The binder covers a patch of helix and neighbouring loops on a metal-binding protein from Gammaproteobacteria. The patch combines small and medium-sized nonpolar side chains with several acidic ones.

Target sequence: MESVHGHNVLNLVKEQESALTRDALLVAISEQFGDTARYHTCSARDLTAEELIDQFVEKGKLVEAEGSIQYKGCNCHCH

Starting binder, a 76-residue minibinder: SMNKADKQMIKIIRILIRIIIRYLETGKPYGGMSKKKLITIGSRIAKDAAKKAKSKELKKLVKLLKKLLLKLKKQN

The predicted pose of the binder on its target:
Amino acid sequence: MESVHGHNVLNLVKEQESALTRDALLVAISEQFGDTARYHTCSARDLTAEELIDQFVEKGKLVEAEGSIQYKGCNCHCH
Amino acid sequence: SMNKADKQMIKIIRILIRIIIRYLETGKPYGGMSKKKLITIGSRIAKDAAKKAKSKELKKLVKLLKKLLLKLKKQN
């Protein structure tokens, strides 16, 4: 299976009715994209789901607070 | 009727139960999750859900998840 672009994971987070913990999000990602998926962004490739989440939190696209992950998004132009 | 948080957690726990059952049946990691990682993630999810569960269905699923996690810990 080809690499999954990270915006697909951002959309998954955005679609959640309630914020998920990191663990719950990892379970949801595995279900939607499969057990062998690798991820990429504009600036990084060959990422695991956990590494992808870490980069999105670092870049401010996701906010991890009080054990939950929320979609922050951006008005950015990366896609 | 169930609240939104319980419905969402039920969805996640059903996925996790399916993953654990497949591991117990095949001995193969699922989704790149090692046995150790599956136990760690699963135990944290079960603990959080047990604290927050309001519906009877979610409480039943949490009990099943905990039972399967114990079984997974004892396998090899």

At the start, the binder's first helix lies across target L20, A24, V27 and E31. The loop that follows passes target D35, and the second helix faces target D23 and E50. Every edit is made to the binder and compared with the current lead, the best design so far. All structures and outcomes here come from computer modelling, and none has been checked by experiment.

## Round 1: Q8N and E57K

What happens when Q8N in the first helix is paired with E57K in the third?

Prediction: The variant is expected to bind more weakly than the starting design. Binder Q8 hydrogen-bonds to target Q16 and the S18 backbone and rests against L20, while binder E57 has no lasting contact. The variant cannot be placed reliably on the target, and the effects of the shorter amide and the charge reversal cannot be separated.

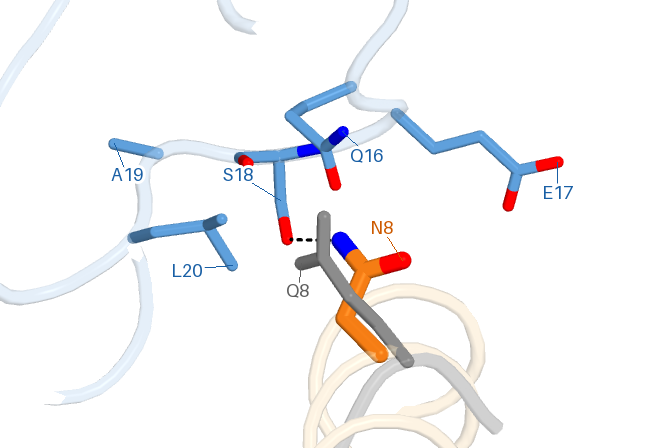
Q8N beside target Q16, S18 and L20, with the old side chain in gray, the new one in orange and target residues in blue. Dashes in these pictures mark polar contacts in a single prediction; a bond that most other predictions lack is treated as absent in the text.

## Round 2: K37R and I41L

How do K37R and I41L, both in the second helix, affect the complex?

Prediction: Together they are predicted to destabilize it. Binder K37 forms a salt bridge with target E50, and I41 lies against target D23. Both edits preserve the general chemistry, yet the variant's position becomes uncertain, for reasons the contacts do not reveal.

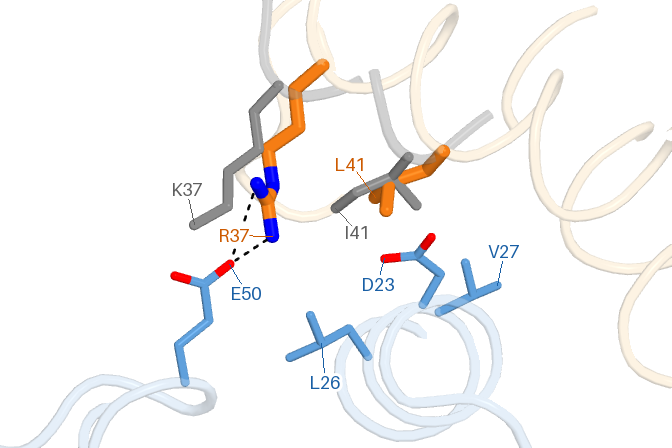
K37R and I41L near target D23, L26, V27 and E50.

## Round 3: I45F

What does I45F do in the second helix?

Prediction: Modelled affinity decreases. Binder I45 sits against target D23, and with phenylalanine there no dependable binding arrangement emerges. The rigid ring may fit this space less well than isoleucine.

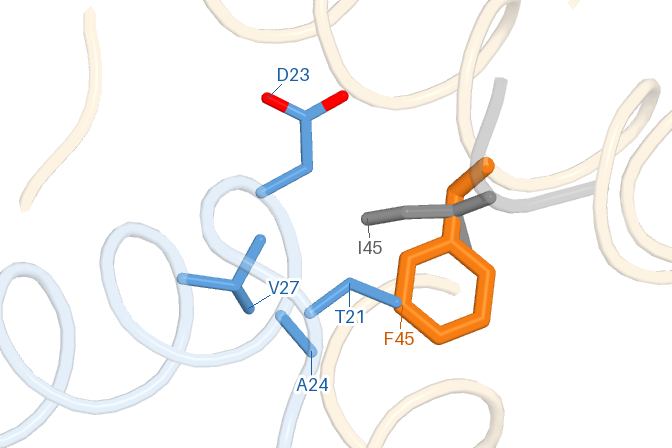
I45F with target T21, D23, A24 and V27.

## Round 4: K37R

What does K37R do alone?

Prediction: Computed affinity is essentially unchanged, so the starting design remains the lead. Arginine keeps the salt bridge to target E50, suggesting that either positive side chain can serve. Binder R22 also gains a salt bridge to target D35, without evident benefit.

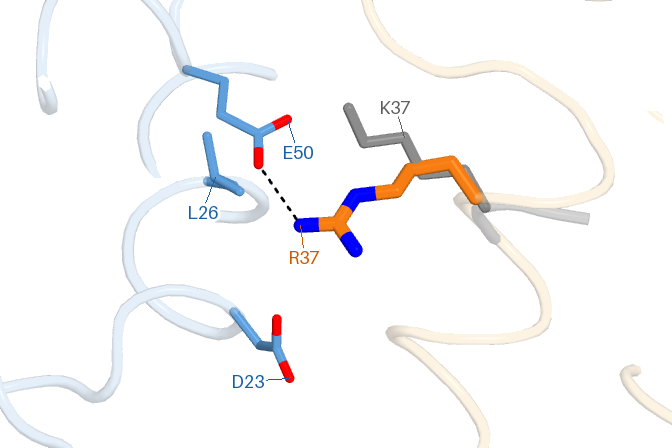
K37R with target D23, L26 and E50.

## Round 5: Q8N and I19N

How does Q8N fare alongside I19N, also in the first helix?

Prediction: This variant is predicted to bind more tightly and becomes the current lead, carrying both edits forward. Binder N8 gives up the hydrogen bond to target Q16 but bonds to both the side chain and backbone of S18, still touching L20. Position 19 has no stable contact before or after. Elsewhere, binder S34 and K37 engage target D35, and I41 reaches target L26. Since Q8N also appeared in round 1, its effect may depend on its partner, and neither edit can take the credit alone.

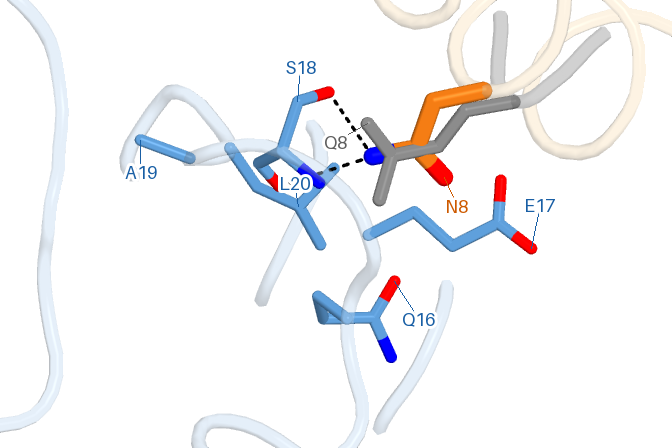
Q8N with target Q16, S18 and L20.

## Round 6: K4H and D48A

What follows from K4H in the first helix and D48A in the second?

Prediction: Computed affinity is lower. Binder K4 grazes target E17 and S18, whereas histidine only brushes S18. Alanine loses D48's faint contact with target T21, while binder G32 gains a backbone hydrogen bond to target D35. Removing a positive charge near E17 may matter, but such light contacts explain little.

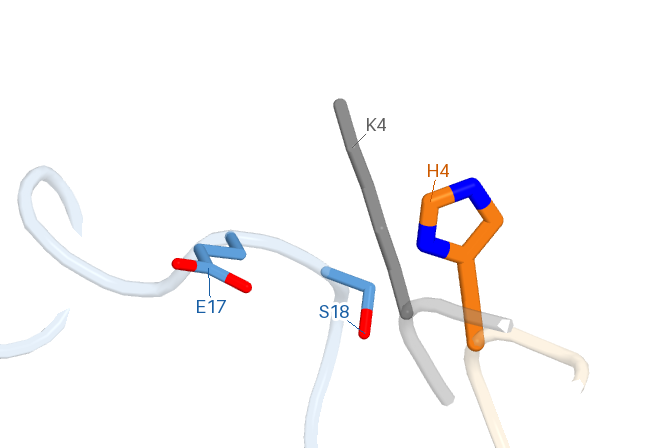
K4H near target E17 and S18.

## Round 7: S34R and R44N

What is the effect of S34R in the loop with R44N in the second helix?

Prediction: The pair is expected to destabilize the complex. Binder S34's backbone hydrogen bond to target D35 disappears, and R34 finds no regular partner. N44 still touches target D23, but a neutral hydrogen bond replaces the salt bridge. Either loss could contribute.

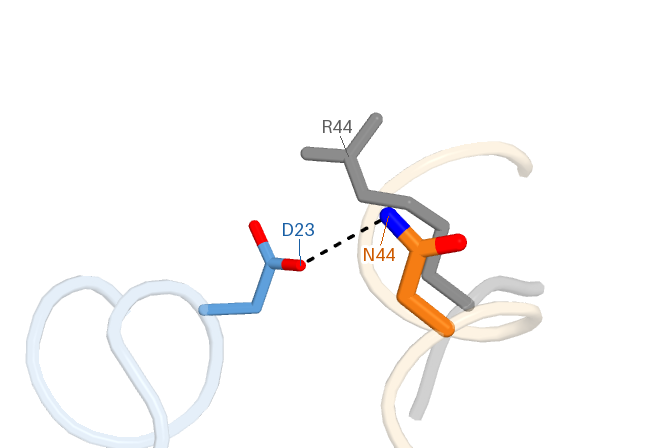
R44N beside target D23.

## Round 8: I41L and K63A

How does I41L behave with K63A in the third helix?

Prediction: Modelled affinity stays about level, and neither edit is kept. Leucine remains against target D23 and exchanges target L26 for V27, one nonpolar neighbour for another. Binder position 63 stays clear of the target, and binder S34 loses its backbone bond to target D35.

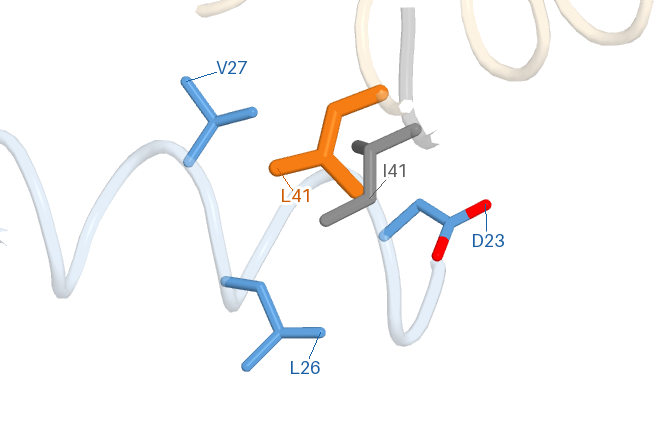
I41L among target D23, L26 and V27.

## Round 9: L16K and R18A

What do L16K and R18A do to the first helix's interface?

Prediction: The variant is predicted to bind far more weakly, and its placement is unreliable. In the lead, binder L16 covers target V27 and binder R18 pairs with target E31. Putting a charge against valine and removing a salt bridge are both plausible causes.

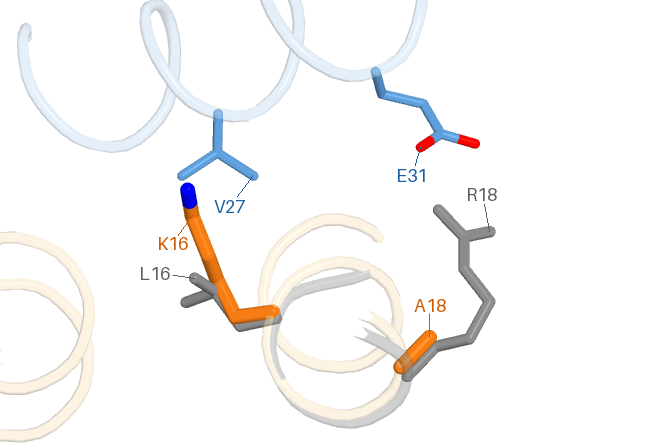
L16K and R18A near target V27 and E31, with the variant laid onto the earlier design's pose.

## Round 10: G31K

What happens with G31K in the binder's loop?

Prediction: Computed affinity increases greatly, and G31K joins the current lead. The glycine only skims target S30, G34 and D35. Lysine lies along target E31 and hydrogen-bonds to its backbone, while the lysine's own backbone bonds to that of target D35. A long, positive side chain probably suits this acidic edge.

Nearby contacts shift too. Binder M33 moves from target V27 to D35, and K37 also settles against D35. Binder S34 loses its bond to that aspartate, and I41 leaves target L26.

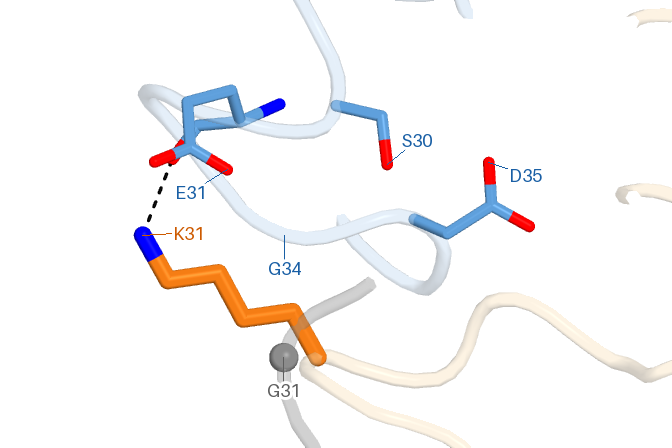
G31K with target S30, E31, G34 and D35.

## Round 11: N19L and R44A

How does the complex respond to N19L and R44A?

Prediction: Modelled affinity is much lower, with no trustworthy placement for the binder. Binder N19 only brushes target E31, whereas R44 leans on target D23 and forms a salt bridge that alanine cannot make. Together with round 7, this suggests that the charge matters, though N19L may share the cost.

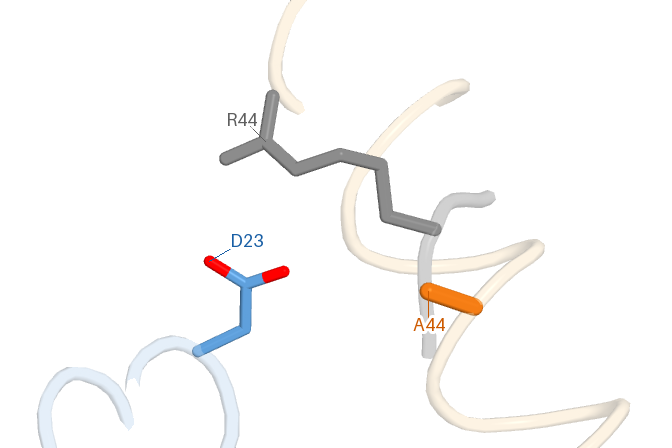
R44A beside target D23.

## Round 12: I41L

What does I41L do by itself?

Prediction: Expected affinity holds steady, and the lead keeps isoleucine. Leucine touches target L26 and V27 as well as the original partner, D23. Broader contact need not improve a design, and either side chain seems to fit in this lead.

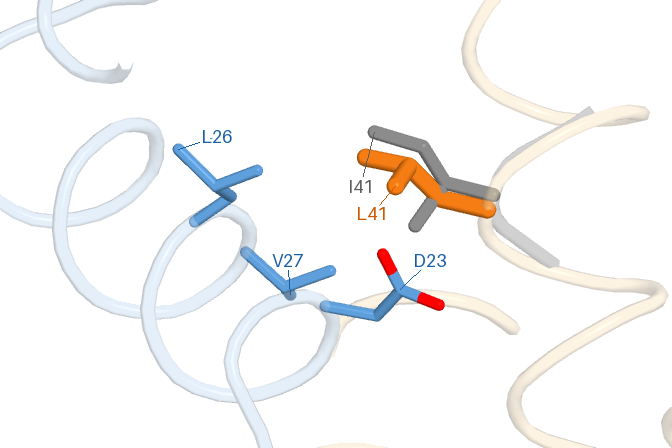
I41L with target D23, L26 and V27.

## Round 13: Y30Q and K37R

What comes of combining Y30Q in the loop with K37R?

Prediction: Weaker binding is predicted. Binder Y30 lightly touches target E31, and glutamine loses that contact. R37 keeps the salt bridges to target D35 and E50 but no longer lies snugly against D35. Because K37R was neutral in round 4, Y30Q is the likelier cause, perhaps because tyrosine supports the loop's shape.

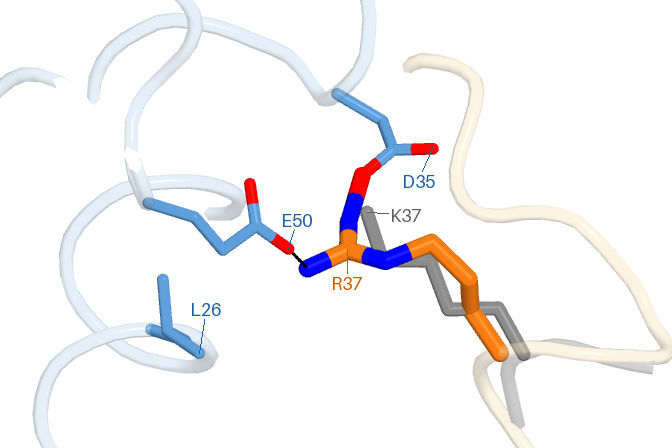
K37R with target L26, D35 and E50.

## Round 14: K7R and K37R

What if K37R is paired with K7R in the first helix?

Prediction: These edits are predicted to stabilize the complex, and both enter the current lead. Binder K7 has no persistent partner, but R7 forms a salt bridge with target E17, plausibly through its longer reach and broad charged tip. R37 retains lysine's contacts with target D35 and E50. The new bridge is an appealing explanation, although K7R is never tried alone.

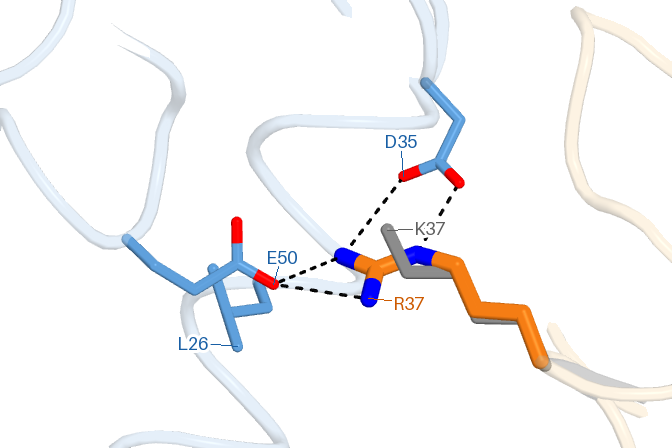
K37R near target L26, D35 and E50.

## Round 15: R7H and L16A

How do R7H and L16A in the first helix compare with the lead?

Prediction: Computed affinity decreases sharply, and the binder's position is left unresolved. Histidine is shorter and mostly neutral, so it is unlikely to preserve R7's bridge to target E17. Alanine offers target V27 much less nonpolar surface than binder L16 does. Either edit, or both, could be responsible.

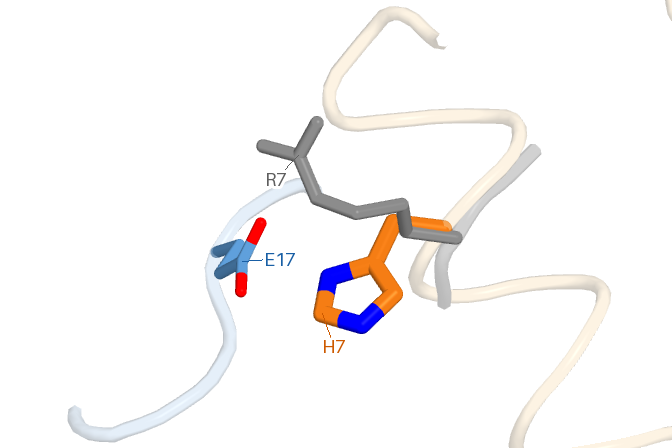
R7H near target E17, with the variant laid onto the earlier design's pose.

## Round 16: R37L and I45L

What is the effect of R37L and I45L in the second helix?

Prediction: Much weaker binding is expected, and no reliable arrangement is found. Leucine cannot replace binder R37's salt bridges to target D35 and E50. I45L also changes the branching of the side chain against target D23. The lost charge seems the larger change, but round 3 suggests that shape matters at binder position 45.

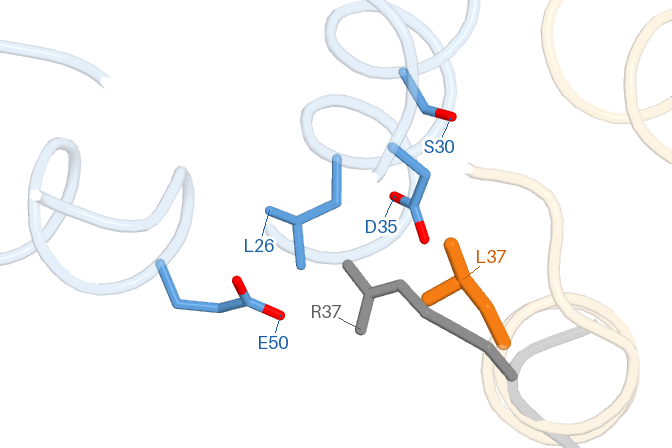
R37L near target D35 and E50, with the variant laid onto the earlier design's pose.

## Round 17: M33K and I45K

What happens with M33K in the loop and I45K in the second helix?

Prediction: The pair is predicted to destabilize the complex severely, leaving the binder's placement in doubt. Binder M33 rests against target D35, and I45 against target D23. Lysines might seem natural partners for these aspartates, but the original residues may supply a nonpolar fit that charge cannot replace.

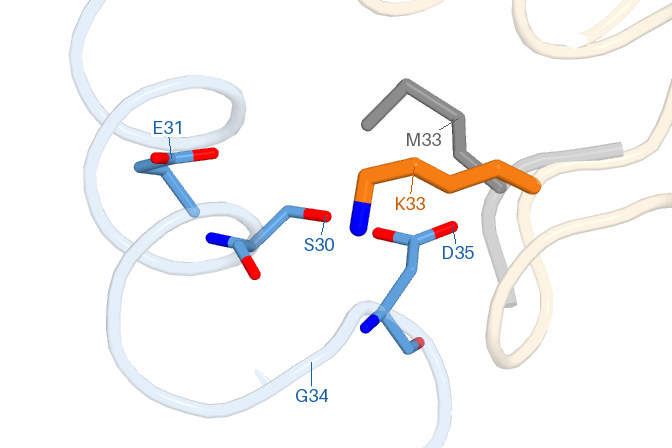
M33K near target E31, G34 and D35, with the variant laid onto the earlier design's pose.

## What this target wants

The best design overall is the lead from round 14, carrying K7R, Q8N, I19N, G31K and K37R. It is predicted to bind far more tightly than the starting design, and its interface is modelled with confidence.

Final binder: SMNKADRNMIKIIRILIRNIIRYLETGKPYKGMSKKRLITIGSRIAKDAAKKAKSKELKKLVKLLKKLLLKLKKQN

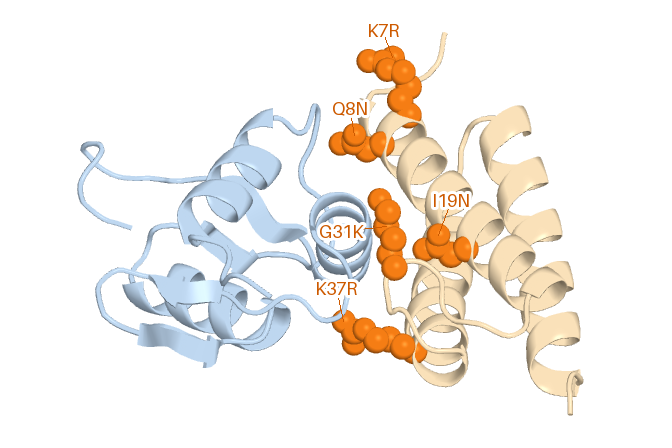
The whole final complex, with the target in pale blue, the binder in pale orange and side chains that differ from the start as orange spheres.

The predictions favor a nonpolar centre surrounded by positive side chains. Binder I12, I15 and L16 cover target V27, with I12 also reaching A24 and A28. Beside them, the amide of binder N8 hydrogen-bonds to target S18, and binder K11 bonds to target Q16.

Around the edge, binder R7 pairs with target E17, R18 and K31 with target E31, R37 with target D35 and E50, and R44 with target D23. Lysine at binder position 31 has the clearest support, since that edit brings a large predicted gain by itself. Position 37 appears to accept lysine or arginine, and position 41 isoleucine or leucine, though the two swaps together fare worse in the starting design.

The predictions also favor keeping binder Y30, M33 and I45. They argue against shrinking or charging L16, removing the positive charges that meet the target's acids, enlarging I45 to phenylalanine, or placing lysines at both 33 and 45 merely because aspartates are nearby. Most of these cautions come from paired edits, so the contribution of each position remains an inference.